The starting design was a 72-residue minibinder, a pair of helices modelled against the bacterial carbon monoxide dehydrogenase subunit CoxG. All binding, structures and outcomes described here came from computational prediction, and none from an assay.

Target sequence: MEMNGSQHIQAAQAIVWKALLDPAVLKDCVPGCQELTGTTETGFEATVVQRVGPVKATFKGTVTLDQLNEPVGLVLQGEGKGGAAGFAKGNARVTLTPSEEGTVLVYQVEAHIGGKLAQLGSRLIDGFAKKMADDFFQRFKTAVENRPVEA

Starting design: SNTSNIVRAVSTALKSMEKATRRLVRFLRKLYRDEDDDDDDDEEELEELIEEVLNFANFMMFLFAIFALIIQ

A model of the two together, with the target as the first chain:
């Protein structure tokens, strides 16, 4: 499945690129995250646990970087598994292009899933995944645009 | 003035993803409930499907969290 889109961000490209996150801080941002370790050089590993009603899912995943080209773009390769038969893998490409009024962020996310979820129907799962991606990048755009104006 | 605003936005986005995940799970439970008889196999199948949805959502949240960490 593919999740493609763009956001026009009214901020300079360097500002859009610039953010400082610690894996320990990021761990606290991810709901259910038990561990998150790694670096951009080694890649990242995480364990995430979710519970909905009587169902508990433990996910273990990794992400590595293929092409980190600051401040222009990056590619992530990720995979993980959890539950009895669940697995996921995919990649995300994000590029930044300057524009007259700011920066255009273009994202292309490709994900592959298996098991019973893959059999449920691509329209439902594709819609769910696209909504997750759109919501994430829309919130990112808003946060960048609402930053105080400082160097 | 800084990274804390982005951190808050990322946290909020990931929580929104969690909520969307819970809505999908609720939809699936309702779908199986409308067709459910006394068959235990149906309940086990639903639980496995929910686990797979949670696994996919965890993968997506992790992927986007790493993206936010890197695009600094």
């Amino acid at each position: 499945m593919e999740m493609n889109g763009s956001q026009h961000i009214q901020a300079a490209q360097a500002i859009v690129w610039k953010a400082l996150l610690d894996p320990a801080v990021l761990k606290d941002c991810v709901p259910g995250c038990q561990e998150l370790t790694g670096t951009t050089e080694t890649g990242f590993e995480a364990t995430v646990v979710q519970r909905v009603g009587p169902v508990k899912a433990t996910f273990k995943g990794t992400v590595t970087l293929d092409q980190l080209n600051e401040p222009v773009g990056l590619v992530l390769q990720g995979e993980g598994k959890g539950g009895a038969a669940g697995f996921a893998k995919g990649n995300a490409r994000v590029t930044l292009t300057p524009s007259e009024e700011g920066t255009v962020l273009v994202y292309q996310v490709e994900a592959h899933i298996g098991g019973k979820l893959a059999q449920l129907g691509s329209r439902l799962i594709d819609g769910f995944a696209k909504k997750m991606a759109d919501d994430f990048f829309q919130r990112f755009k808003t946060a960048v645009e609402n930053r105080p104006v400082e160097a | 003035s800084n990274t804390s605003n982005i951190v808050r936005a990322v946290s909020t986005a990931l929580k929104s993803m969690e909520k969307a995940t819970r809505r999908l799970v609720r939809f699936l439970r309702k779908l199986y409930r409308d067709e459910d008889d006394d068959d235990d196999d149906d309940e086990e199948e639903l639980e496995e499907l929910i686990e797979e949805v949670l696994n996919f959502a965890n993968f997506m949240m992790f992927l986007f969290a790493i993206f936010a960490l890197i695009i600094q």

The binder's first helix ran alongside target Cys29, Phe128 and Phe136. Its second began near target Lys116, then threaded a long hydrophobic stretch between the target's strands and helices. Each variant carried two replacements in the binder and was compared with the template, the best design up to that point.

The first variant combined R22Q and L54G. Arg22 had hydrogen-bonded to the backbone of target Arg51, and Leu54 had rested against target Gln50, Val52 and Ala57. It came out behind in the prediction and could not be placed reliably. Glycine removes a hydrophobic side chain and loosens a helix, while glutamine has less reach than arginine, so either could have contributed.

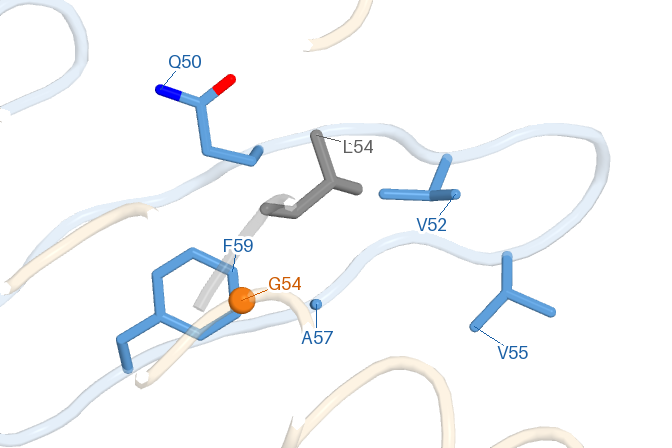
L54G beside target Gln50, Val52 and Ala57, with the old side chain gray, the new one orange and target residues blue. In every panel, a dashed line is a polar contact in that particular model; a bond that most other predictions lack is treated as absent in the text.

N55I and M60P changed the second helix, where Asn55 had bonded to the backbone of target Gly82 and Met60 had met target Met3 and Met132. This was a far poorer predicted binder, with no dependable placement. Proline is the likelier cause, since it lacks the backbone NH that a helix needs.

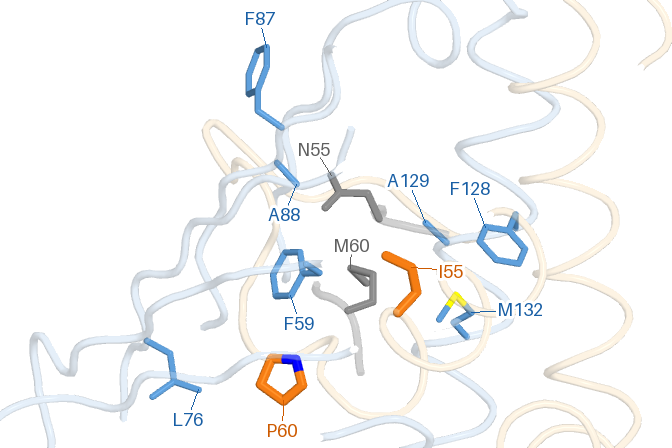
N55I and M60P, laid onto the template's pose, near target Phe59, Phe87 and Met132.

F56L and F59N replaced two aromatics. Binder Phe56 had sat among target Met1, Ile113, Leu117 and Phe128, and binder Phe59 against the target's own Phe59, Gly78 and Glu79. The variant fell behind in the prediction. Its position was uncertain, but smaller side chains plausibly left these spaces underfilled.

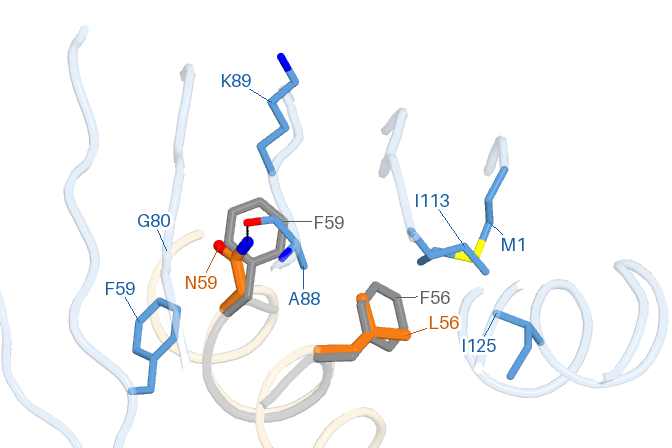
F56L and F59N near target Met1, Phe59 and Ile113.

S11L and Q72F altered a serine touching target Cys29 and the terminal glutamine beside target Ala19. The prediction was essentially unchanged. Leu11 still met Cys29, and Phe72 reached target Phe140, Ala143 and Val144, so extra contact alone did not guarantee a gain.

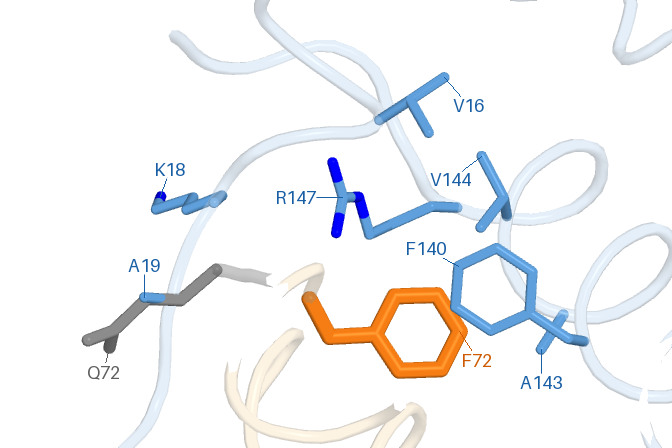
Q72F near target Phe140, Ala143 and Val144.

Next came F27Y and L69I. Phe27 had only grazed target Leu124, whereas Leu69 had lain against target Leu21, Leu26 and Phe44. The variant came out level with the template. Tyr27 settled against Leu124, and Ile69 kept both leucines but lost Phe44, suggesting that a similarly sized aliphatic residue could serve there.

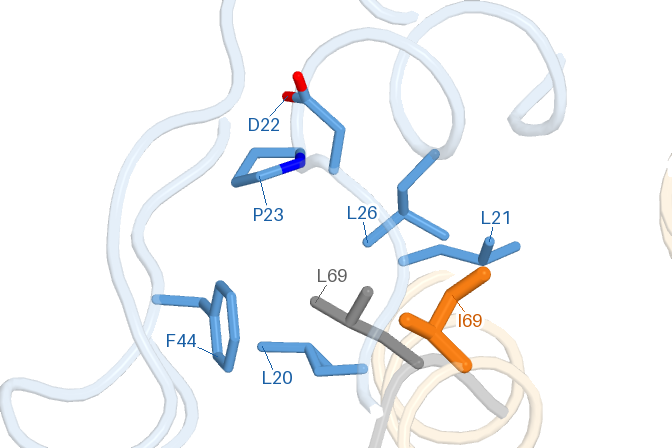
L69I near target Leu21, Leu26 and Phe44.

F56L returned, again removing the ring beside target Ile113 and Phe128, now with A65L at an alanine facing target Leu26. The result was a poorer predicted binder whose placement was unclear. Two setbacks sharing F56L suggest that the ring mattered, although Leu65 may also have crowded its neighbours.

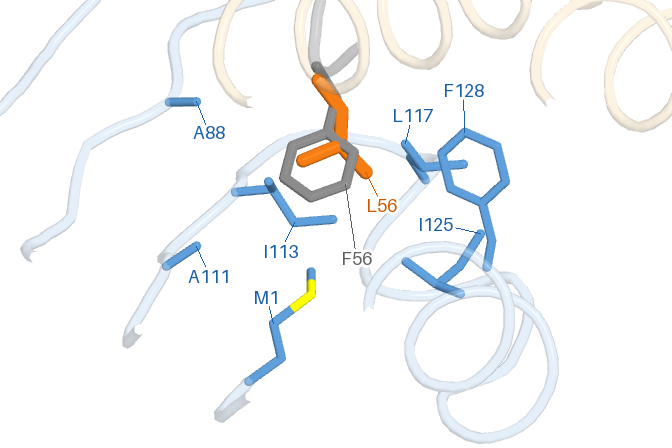
F56L near target Ile113, Leu117 and Phe128.

S11R and L24F both lay in the first helix, with Ser11 beside target Cys29 and Leu24 against target Leu124 and Phe128. This variant came out far ahead in the prediction and became the template. Arg11 formed a salt bridge with target Asp28, while Phe24 lay against target Leu120 and Phe128. Charge pairing and fuller coverage of a hydrophobic patch are both plausible reasons, and their shares cannot be separated.

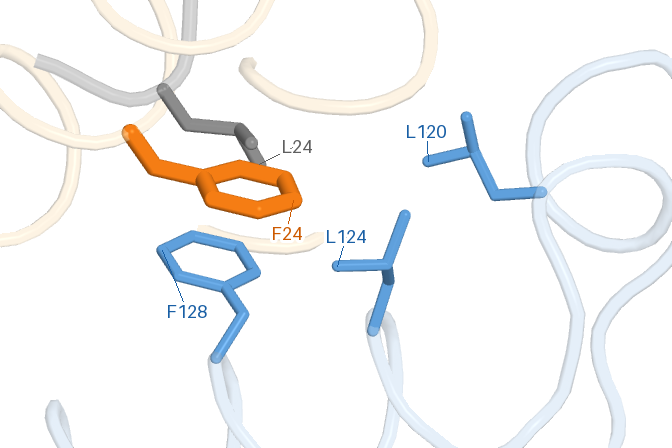
L24F near target Leu120, Leu124 and Phe128.

On that template, N58S and F67I were tried. Asn58 had touched target Val48 and Phe59 and hydrogen-bonded to target Gln50; Phe67 had met target Val94, Leu105 and Phe137. A better predicted binder resulted, and both replacements were carried forward. Ser58 kept Val48 and Phe59, Ile67 met target Leu76 and Val94, and binder Leu63 gained target Ala92. Smaller side chains may have let the helix seat more comfortably against the strands.

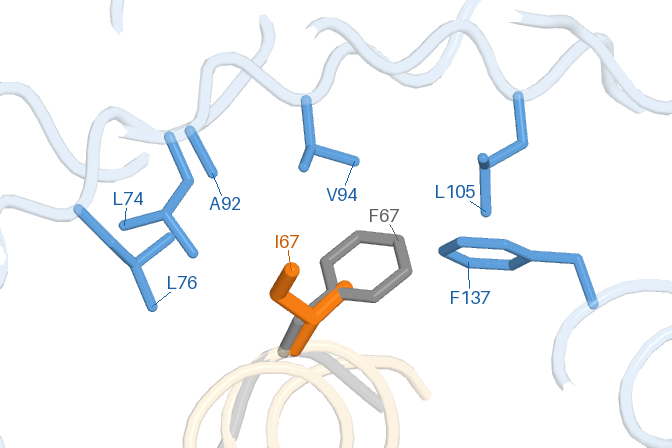
F67I near target Leu76, Val94 and Phe137.

S16G and N55I followed. Ser16 had touched target Arg139, and Asn55 by now bonded to the backbone of target Phe59. The prediction hardly moved. Gly16 made no lasting contact, while Ile55 traded the hydrogen bond for contact with target Ala57, Phe59, Lys81 and Gly82. This tolerance supports blaming proline for the earlier N55I and M60P result, though the template had changed.

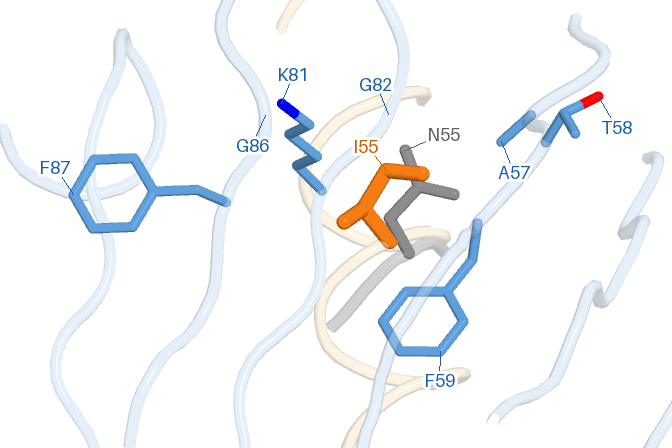
N55I near target Ala57, Phe59 and Gly82.

F62L and I66R replaced residues that had both touched target Phe44 and Val63, with Ile66 also reaching target Leu26 and Leu76. The variant was about as good a predicted binder as the template. Leu62 kept only target Ala46 and Val63. Arg66 ran along the hydrophobic residues and hydrogen-bonded to target Thr40 and the Ala19 backbone, which may have offset the cost of burying its charge.

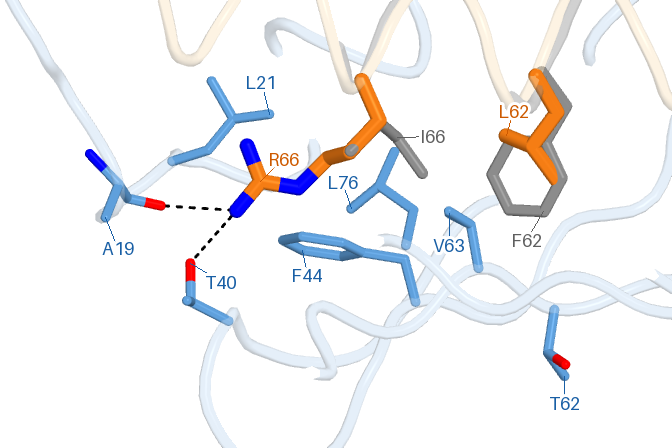
I66R and F62L near target Ala19, Thr40, Phe44 and Val63.

A20D changed an alanine that skimmed target Lys131 and Asp135, and I70V shortened a residue touching target Trp17 and Leu68. Together they left the prediction much as it was. Asp20 met Lys131 but also approached the like-charged Asp135, so the effects may have cancelled. Val70 kept Trp17 and a backbone bond to target Lys18.

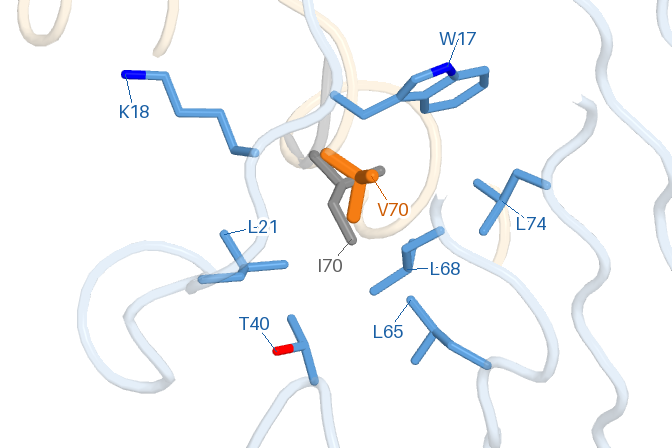
I70V near target Trp17, Lys18 and Leu68.

E47Y and E52V removed two acidic side chains. Glu47 had touched target Val55, and Glu52 had bonded to the backbone of target Lys116 and Leu117. The variant came out neither ahead nor behind in the prediction. Tyr47 added target Pro54, and Val52 gave up the bonds and met target Ala85, so new hydrophobic contact perhaps compensated.

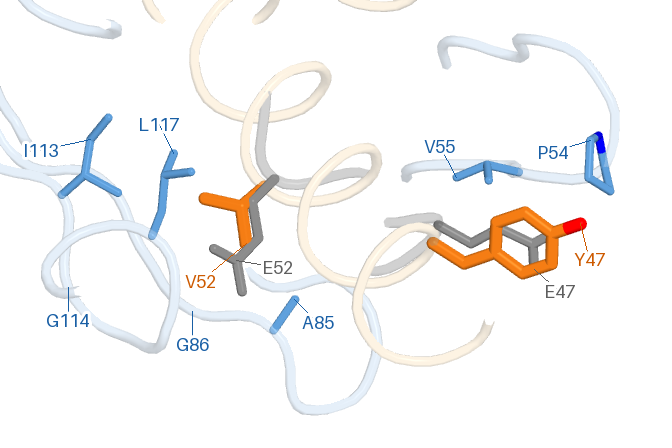
E52V and E47Y near target Pro54, Val55 and Ala85.

F24V and I66K replaced the ring against target Leu120 and Phe128 and the isoleucine among target Leu26, Phe44, Val63 and Leu76. The prediction put this variant far behind. Val24 lost Leu120, as did binder Leu28. Lys66 stayed among hydrophobic residues without the hydrogen bonds arginine had found, so an unpaired charge and a thinner patch could both have hurt.

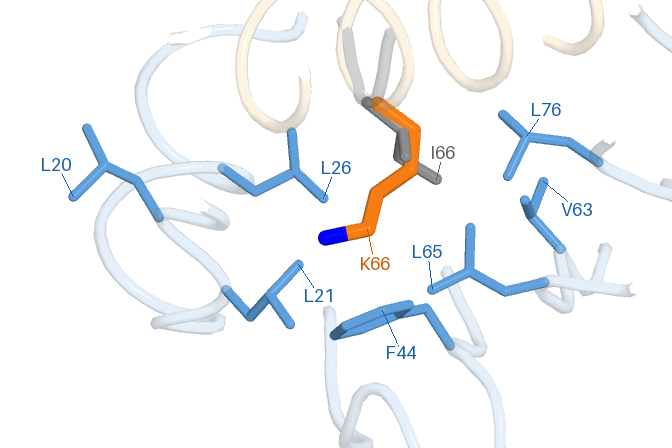
I66K near target Leu26, Phe44, Val63 and Leu76.

R11K and F56W each kept the side chain's class. Arg11 had bonded to the backbone of target Asp28, and Phe56 now touched target Phe87 and Met132 alongside Ile113, Phe128 and Ala129. This proved a poorer predicted binder. Lys11 made a salt bridge with Asp28, while Trp56 gained target Ala111 but lost Phe87, Ala129 and Met132. Taken with the leucine variants, this suggests a pocket sized for phenylalanine, although R11K may share responsibility.

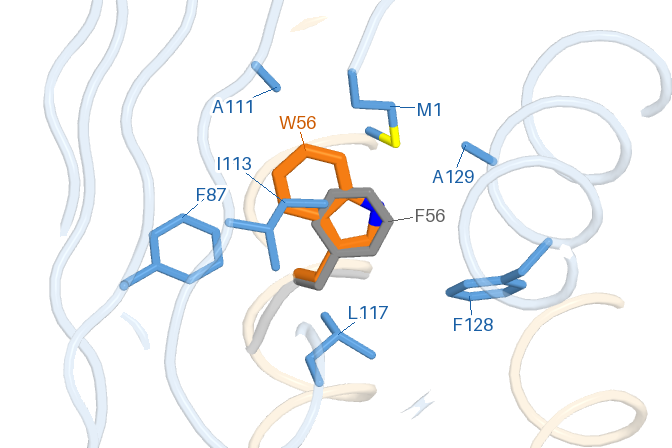
F56W near target Phe87, Ala111 and Ala129.

A20W and M61Y put aromatics in place of the alanine near target Lys131 and Asp135 and a methionine touching target Pro31. Predicted binding stayed about the same. Trp20 lay against Lys131 and Asp135, and Tyr61 kept Pro31; both positions apparently had room for bulk without rewarding it.

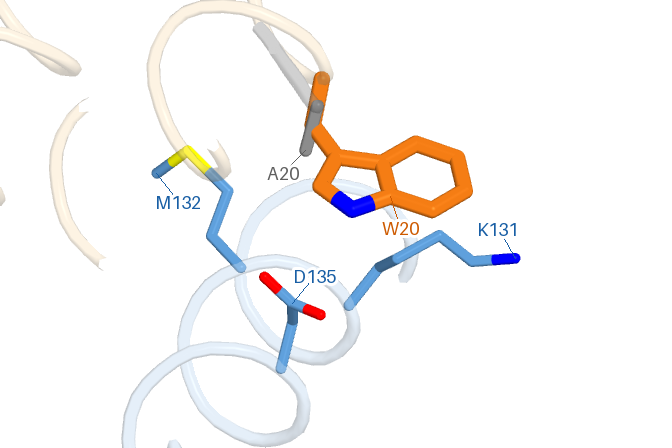
A20W near target Lys131, Met132 and Asp135.

E51R reversed a charge beside target Ala57, and L69A trimmed the leucine now touching target Leu21, Leu26 and Cys29. The variant came out behind in the prediction. Arg51 kept Ala57, but Ala69 lost Cys29, and binder Ile66 lost target Leu26, Val63 and Leu65. That points tentatively to looser packing around the alanine.

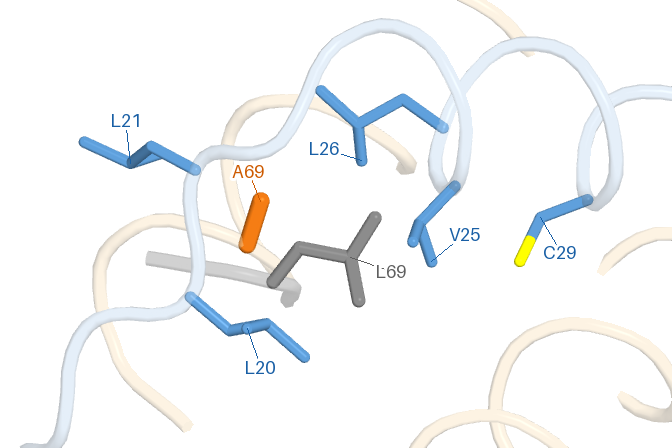
L69A near target Leu21, Leu26 and Cys29.

S58F and F64Y enlarged a serine against target Val48 and Phe59 and a phenylalanine against target Ala133, Phe136 and Phe137. They gave a far poorer predicted binder. Both kept their neighbours, and Phe58 added target Gln50, so the contacts do not explain the size of the drop. Crowding at position 58 or a buried hydroxyl on Tyr64 are possibilities.

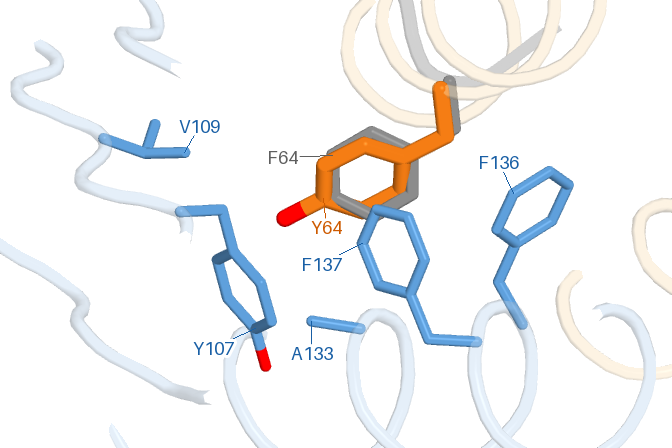
F64Y near target Ala133, Phe136 and Phe137.

V7F and L69H replaced a valine touching target Val25 and the leucine beside target Leu21, Leu26 and Cys29. In the prediction, the variant trailed the template. Phe7 added target Leu20, while His69 exchanged Cys29 for target Phe44, and binder Ile66 again lost contacts. A polar ring probably suited this hydrophobic site poorly, though V7F was not tested separately.

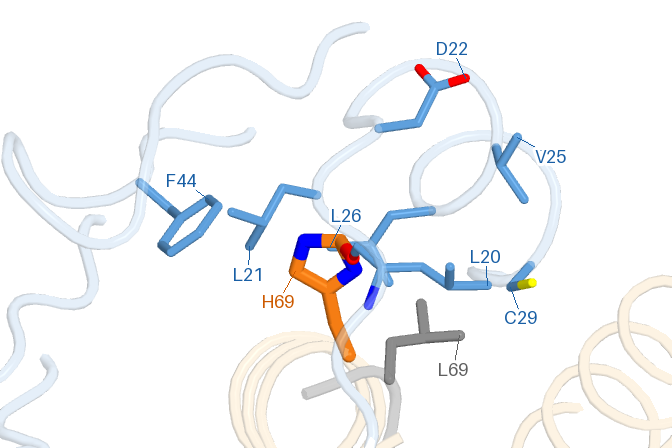
L69H near target Leu21, Leu26 and Phe44.

S16R and E18R placed arginines where Ser16 had touched target Arg139 and Glu18 had brushed target Pro31 and Gln50. No clear change appeared in the prediction. Arg18 rested against Pro31, and Arg16 sat near the like-charged Arg139, perhaps tolerated because long side chains can turn their charges toward water.

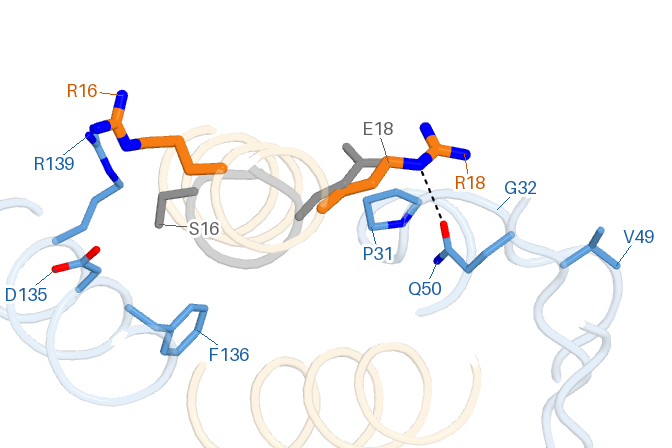
S16R and E18R near target Pro31, Gln50 and Arg139.

The best design overall carried S11R, L24F, N58S and F67I. It was a far better predicted binder than the start, with a confidently modelled interface.

Final design: SNTSNIVRAVRTALKSMEKATRRFVRFLRKLYRDEDDDDDDDEEELEELIEEVLNFASFMMFLFAIIALIIQ

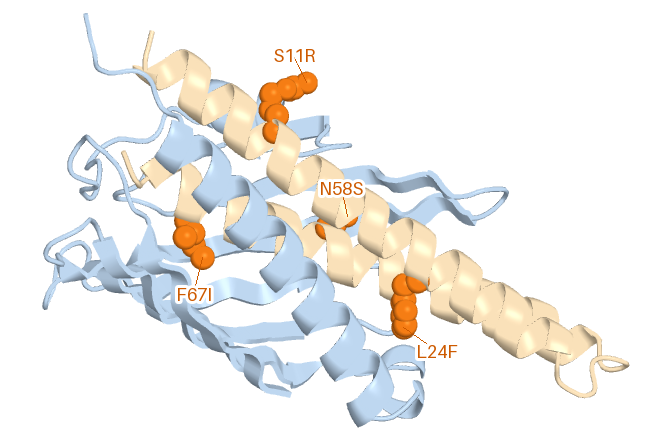
The final complex, with the target pale blue, the binder pale orange and side chains that differ from the start as orange spheres.

Because replacements came in pairs, each preference remains an inference. For this target, the predictions favored an unbroken, well-fitted hydrophobic second helix: Phe56 in the pocket around target Ile113 and Phe128, Phe64 against target Phe136 and Phe137, and leucine or isoleucine at binder position 69 beside target Leu21 and Leu26. Against the strands, they favored a small residue at binder position 58 and an aliphatic one at 67. On the first helix, they favored Arg11 near target Asp28 and Phe24 over target Leu120 and Phe128.

Binder positions 16 and 20 accepted very different side chains. The predictions argued against proline or glycine in the middle of the second helix, resizing Phe56, shrinking position 24, and burying charged or polar groups without a partner.